Fitting a helical minibinder to a hydrophobic helix and a proline-rich loop

This site asks a binder to cover two different surfaces at once. One is a helix with exposed phenylalanine and isoleucine side chains. The other is a loop where nonpolar proline rings sit beside serines that need hydrogen-bond partners when buried. Both belong to the Retrotransposon Copia-like N-terminal domain-containing protein of Fagus sylvatica.

The target sequence was: MAFESLSKQIIASITNSSLDDPPLSSPYYLHASDNSSLMLVNQPFTGDNFHSWFRSMAMGLTIKNKLEFVDGSIGPPKEGITSPLYPLWNRCNIVVNTWILNCVSKEIHAIVLYKPTTHEIWTILREKILSQ

The starting binder, 70 residues forming two helices, was: SKRETLERLLRELISIERGRKYYAEQLDAIARSGGGVSPEERRRAMAAYEKSIAAVLSKAAEAQRVLDEL

In silico complex, binder last:
């Protein structure tokens, strides 16, 4: 009983530390304020303001050390959902997705809502502007 | 015995976690250098950190499976 309880504590503590406590300099780090309602840009992307919106969003993502998720430098683990790294990557991907989605118009939100990665969303937004 | 196996796995897990903390500190040292390392050196340090996370999680899963059999 005591040995099994201690063993369980050790396994859980180390597992949680490796998933929930990456170093502050890591792009995988999530600050307590990095919640799904965060507004990185005050003026939503409406299609007419891409350069202003892009610059503001890129600055916000850089401050949050998350730019690598949108520029394609950090993609999903090669082994996919079975990778032990997948939960670490996925929570960052989801958080950045929601930050971008919070800062786009309803019309644009509908276009990109179901894309699985922030890189794909970013690419679509960029292409939509170029096709105007 | 399964108990002895779990004790060995826990010692290994603790040792691997110490390695993850080392690679985490290497990333922090690169950040503190203000760009004093090459982009290739930074990518290599990030890959080492990612490998260390995978090693911790893999060993933890192994230890958990043995614990479940007790």
């Amino acid at each position: 009983m005591a040995f099994e309880s201690l063993s369980k504590q050790i396994i859980a503590s180390i597992t949680n530390s490796s998933l929930d406590d990456p170093p502050l300099s890591s792009p995988y780090y999530l600050h307590a304020s990095d919640n799904s309602s965060l507004m990185l840009v005050n003026q939503p992307f409406t299609g007419d303001n891409f350069h202003s919106w892009f610059r503001s969003m890129a600055m916000g993502l850089t401050i949050k050390n998350k730019l690598e998720f949108v520029d394609g430098s950090i993609g999903p683990p090669k082994e996919g959902i079975t990778s032990p790294l997948y939960p670490l990557w996925n929570r960052c991907n989801i958080v950045v997705n929601t930050w971008i989605l919070n800062c786009v118009s309803k019309e644009i939100h509908a276009i990109v809502l179901y894309k699985p990665t922030t890189h794909e969303i970013w690419t679509i937004l960029r292409e939509k502007i170029l096709s105007q | 015995s399964k108990r002895e196996t779990l004790e060995r796995l826990l010692r290994e897990l603790i040792s691997i976690e110490r390695g993850r903390k080392y690679y985490a500190e290497q990333l922090d040292a690169i950040a503190r250098s203000g760009g004093g390392v090459s982009p290739e050196e930074r990518r290599r340090a990030m890959a080492a950190y990612e490998k260390s996370i995978a090693a911790v999680l893999s060993k933890a899963a192994e230890a958990q499976r043995v614990l479940d059999e007790l």

All structures and effects on binding described here were computed, and none was measured. Mutations always refer to the binder, and target residues are labelled as such.

The first design carried M46L, in helix 2, where methionine rested against target P27. The result was a predicted gain, and this became the current lead. Leucine kept the proline contact and also reached target I74, so its branched shape probably suited this nonpolar patch.

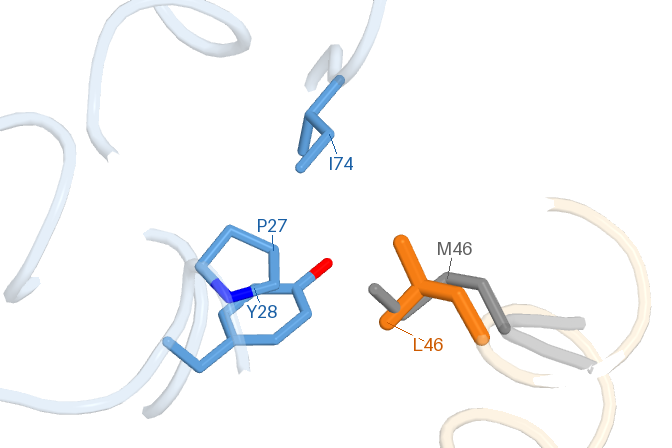
M46L near target P27, Y28 and I74, with the old side chain gray, the new one orange and target residues blue. In every panel, a dashed line is a polar contact in that particular model; the description keeps to bonds found in a majority of the models.

Next came R20S+A24Y+A63F. In helix 1, R20 hydrogen-bonded to target S17 and A24 lay against target P23, while A63 in helix 2 met target I11. A large predicted loss followed, with no reliable placement of the binder. Aromatic rings may have crowded the two alanine sites, or serine may have been too short to replace arginine.

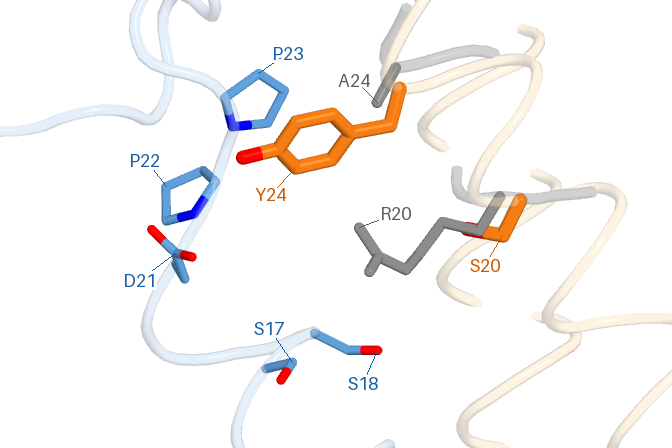
A24Y and R20S beside target S17, S18, D21, P22 and P23.

Y49I+A60I+Q64V altered helix 2, where Y49 covered target P23, A60 grazed target I11 and T15, and Q64 just reached that same isoleucine. The predicted loss was large. The bound arrangement was uncertain, but removing a ring from the proline and putting three beta-branched residues into a helix were both plausible costs.

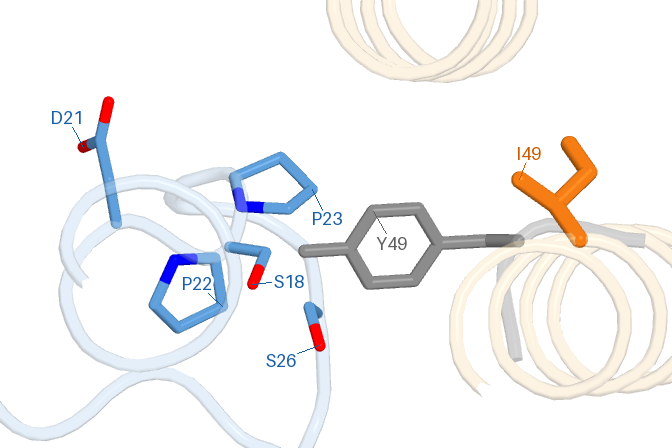
Y49I, laid onto the earlier design's pose, near target P22, P23 and S26.

In A31Y+R42L, the helix 1 alanine had only brushed target S25, whereas the helix 2 arginine formed a salt bridge with target E68. This pair brought a large predicted loss. Y31 settled against the serine, but L42 found no lasting partner, suggesting that the added packing could not pay for the missing charge pair.

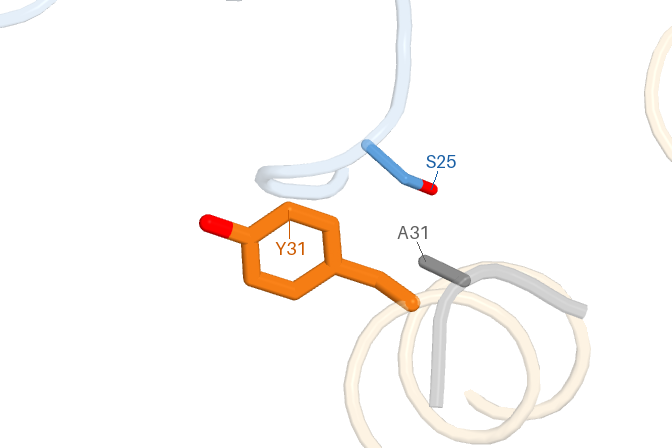
A31Y next to target S25.

V37A+Y49W+A54K combined a loop position lacking steady target contact, the tyrosine on target P23, and a helix 2 alanine at the edge of target P84. It gave a predicted gain and became the current lead. W49 spread across target P22, P23 and Y28, while K54 formed a salt bridge with target E79 and leaned on target L85. Elsewhere, R20 added a hydrogen bond to target S18. Proline rings pack well against a broad indole, and the charge pair could also have helped, but the contributions were not separated.

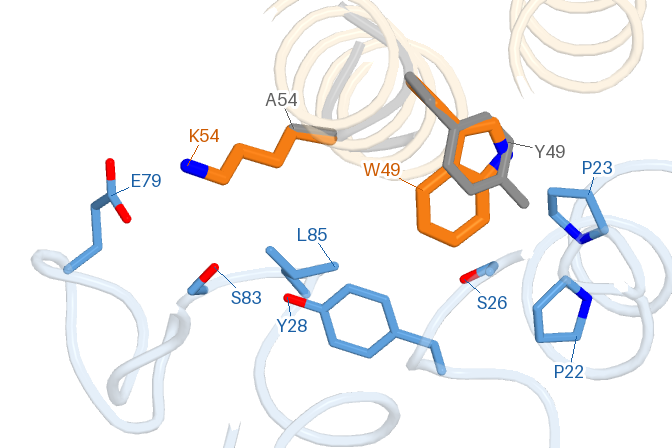
Y49W and A54K with target P22, P23, Y28, E79 and L85.

R20M+D28I replaced two polar residues of helix 1. R20 hydrogen-bonded to target S17 and S18, and D28 to both the backbone and side chain of target S25. The design suffered a large predicted loss and could not be placed with confidence. Neither new side chain could reproduce those bonds, which may have left the serines poorly satisfied.

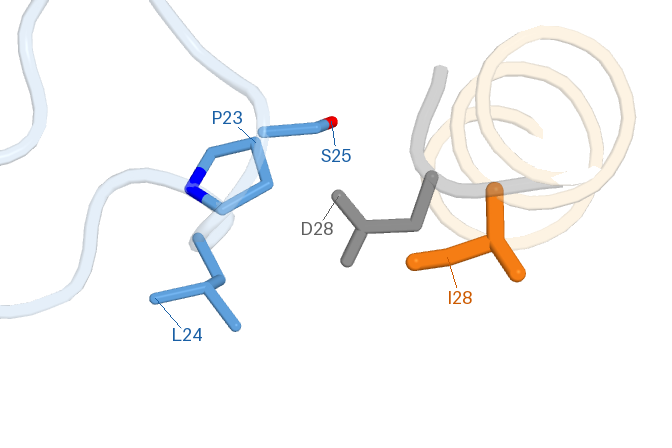
D28I, superimposed on the earlier design's pose, beside target P23, L24 and S25.

R11E reversed a helix 1 charge that had no steady partner on the target. Predicted binding was essentially unchanged, and the current lead stood. Glutamate also stayed out of the interface, which likely explained the tolerance.

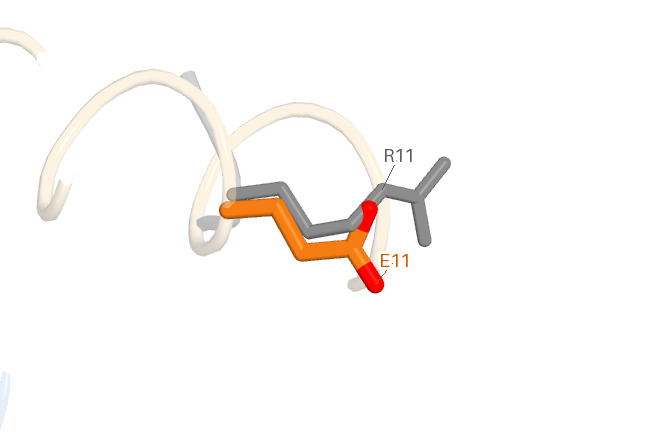
R11E, with no target residue close enough to draw.

L27Y+D28I+W49Y involved three residues facing the target loop. L27 lay against target S26, D28 bonded to target S25, and W49 covered target P22, P23 and Y28. The outcome was a large predicted loss, without a trustworthy pose. D28I had now appeared in two such losses, which pointed toward its hydrogen bonds, although the bulkier residue at 27 or the smaller ring at 49 could also have mattered.

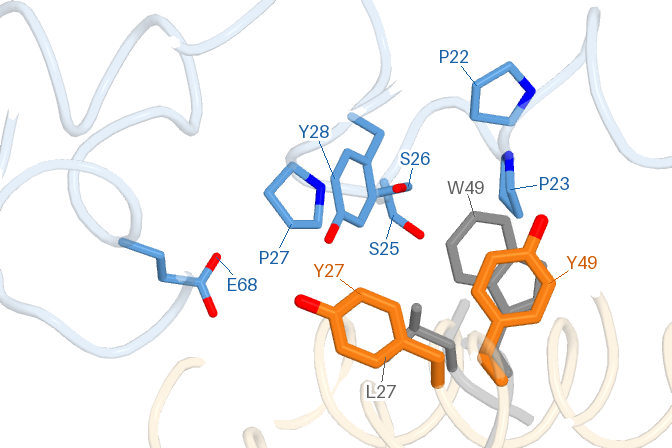
W49Y and L27Y among target P22, P23, S25, S26 and Y28.

L27N+L67I changed the leucine by target S26 and another, late in helix 2, that touched target E4, S7 and K8. This produced a predicted loss. N27 sat against target P23, and I67 no longer reached target E4. Nearby, D28 traded its bond to the backbone of target S25 for one to target L24, and R20 exchanged target S17 for a salt bridge with target D21. The fit along the loop seemed to have shifted for the worse despite the new contacts.

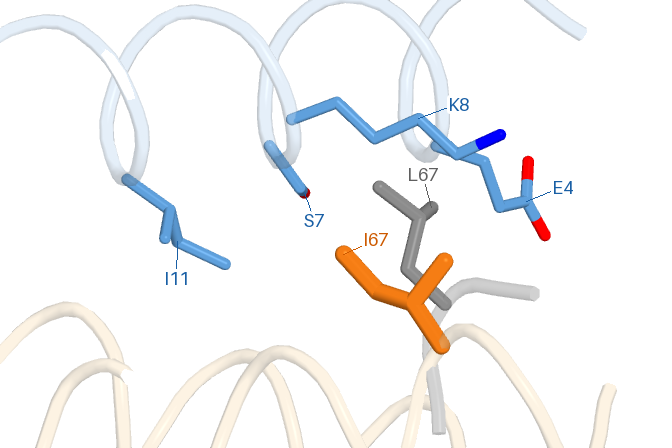
L67I beside target E4, S7, K8 and I11.

In L13I+L46Q+E50Q, the original L13 in helix 1 spanned target I11 and I14, L46 met target P27, and E50 hydrogen-bonded to target Y28 while touching target L85. A large predicted loss resulted. I13 retained only target I14, and Q50 still touched the tyrosine but lost the hydrogen bond. Q46 gained a bond to target S26, while D28 lost its bonds to target S25. One new polar contact apparently could not offset erosion across the site.

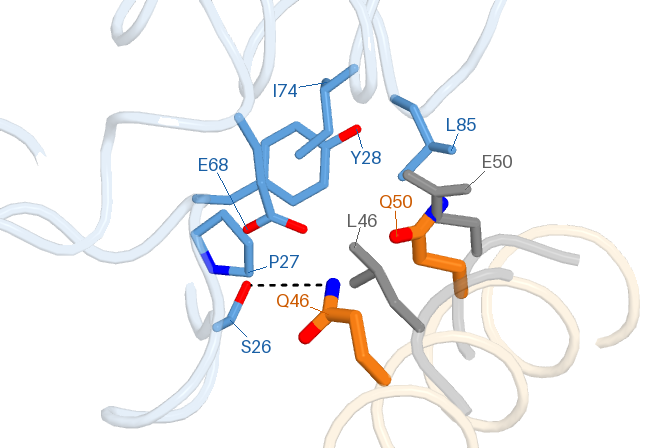
L46Q and E50Q near target S26, P27, Y28 and L85.

L6E+I53A+L67Y replaced the helix 1 leucine on target F3, the helix 2 isoleucine on target S18 and L88, and the leucine along target E4, S7 and K8. Together they caused a large predicted loss. Y67 added hydrogen bonds to the backbone of target E4 and S5, but E6 left the phenylalanine and A53 only skimmed target L85. Lost hydrophobic packing probably outweighed the new bonds.

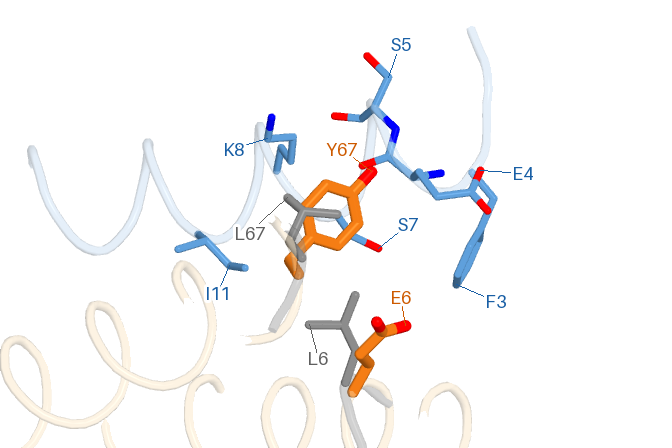
L67Y and L6E with target F3, E4, S5, S7 and K8.

G36S fell in the binder's connecting loop, where glycine made no lasting target contact. It was about neutral for predicted binding and was not kept. Serine likewise stayed clear of the target, and a new hydrogen bond from R42 to target N65 brought no evident benefit.

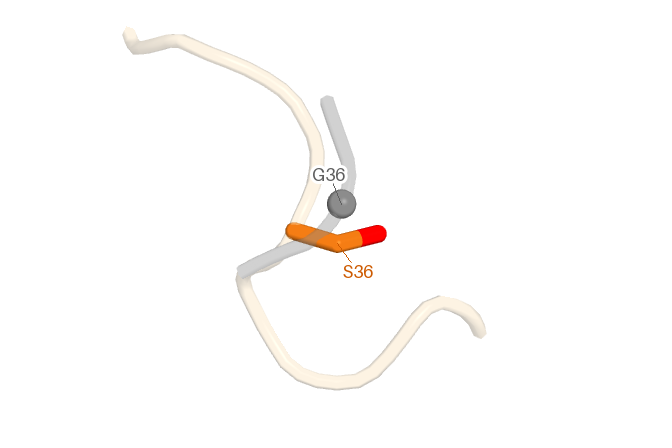
G36S, with no target residue within drawing distance.

L13K changed only the leucine lying across target I11 and I14. The predicted loss was large, and the binder had no dependable pose. Here the effect belonged to one mutation, most likely because a charged amine was costly to bury against two isoleucines.

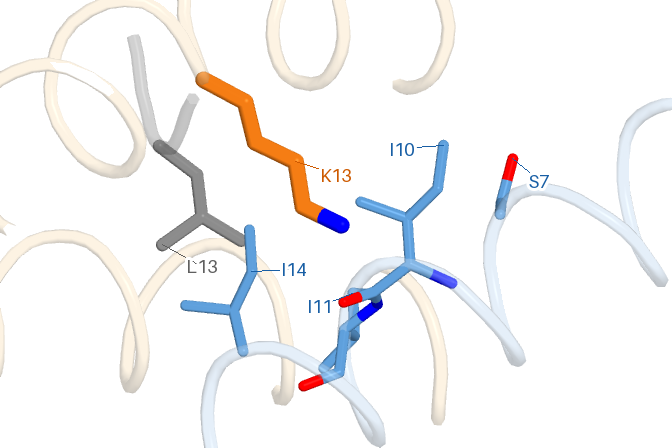
L13K, laid onto the earlier design's pose, near target S7, I10, I11 and I14.

I16L+L70A paired a helix 1 residue lacking steady target contact with the terminal leucine, which touched target E4. A predicted gain made this the current lead. Neither new residue held a target contact, but K2 formed a salt bridge with target E4, and L67 drew away from target S7. Trimming the terminus may have freed the glutamate, and leucine generally favors helices more than isoleucine does, though the contacts did not settle the cause.

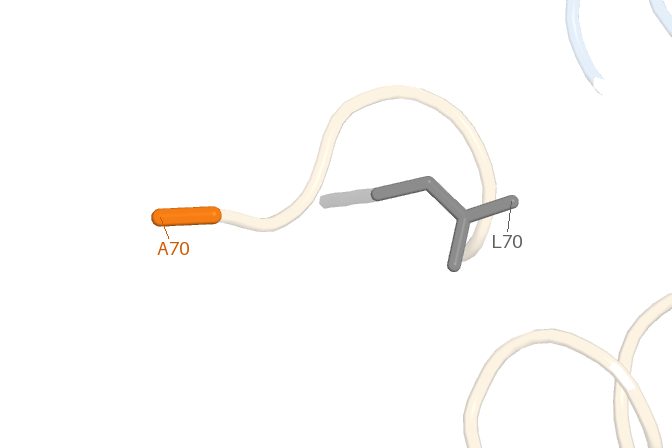
L70A, with the old binder laid onto the new pose and no target residue close enough to draw.

R18A removed a helix 1 arginine with no persistent target partner. There was no appreciable predicted change, so the current lead was retained. Alanine made no steady contact either, consistent with a position outside the interface.

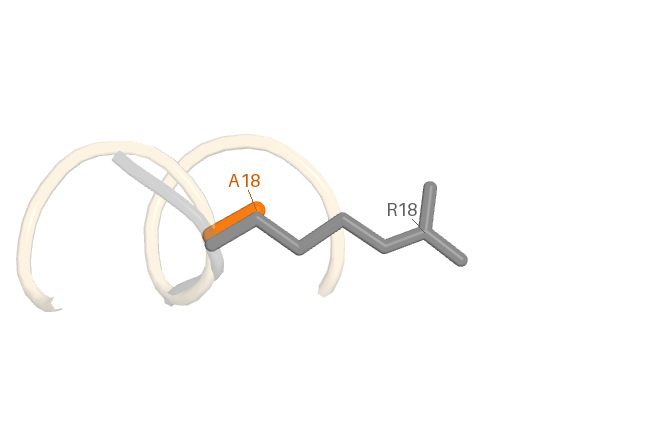
R18A, with no target residue near enough to show.

R20T+L46M exchanged the arginine bonded to target S17 and S18 and the leucine on target P27. The design showed a predicted loss. M46 still touched the proline, but T20 held neither serine. Threonine was probably too short, and the return to methionine, which undid an earlier predicted gain, may have added to the cost.

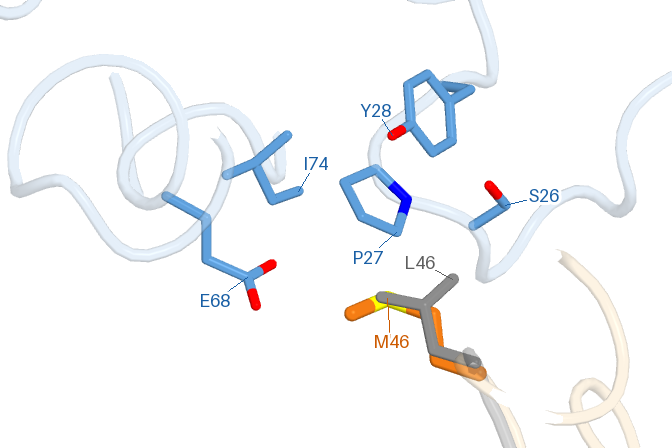
L46M near target S26, P27, Y28 and I74.

The best design overall carried I16L+V37A+M46L+Y49W+A54K+L70A. It showed a large predicted gain over the start, and its interface was modelled with confidence.

Its sequence was: SKRETLERLLRELISLERGRKYYAEQLDAIARSGGGASPEERRRALAAWEKSIKAVLSKAAEAQRVLDEA

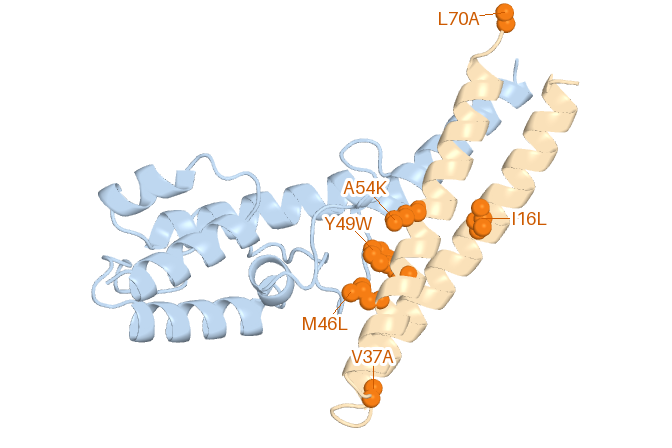
The final complex, with the target pale blue, the binder pale orange and side chains that differ from the start as orange spheres.

Along the target's helical surfaces, the predictions favored nonpolar side chains: L6 on target F3, L10 and L13 over the target isoleucines, and I53 and L57 around target S18 and the nearby leucines. The clearest case was L13, while L10 and L57 were never varied. At the proline-rich loop, the favored design placed leucines at 27 and 46 and a broad tryptophan ring at 49.

Around that packing, the predictions favored polar partners with enough reach: R20 for target S17 and S18, D28 for target S25, and E50 for target Y28, with K2, R42 and K54 meeting target E4, E68 and E79, respectively. They argued directly against lysine at 13. From combined mutations, and so less firmly, they also argued against stripping away those polar partners, shrinking or charging the hydrophobic contacts, and putting large rings in place of A24 and A63.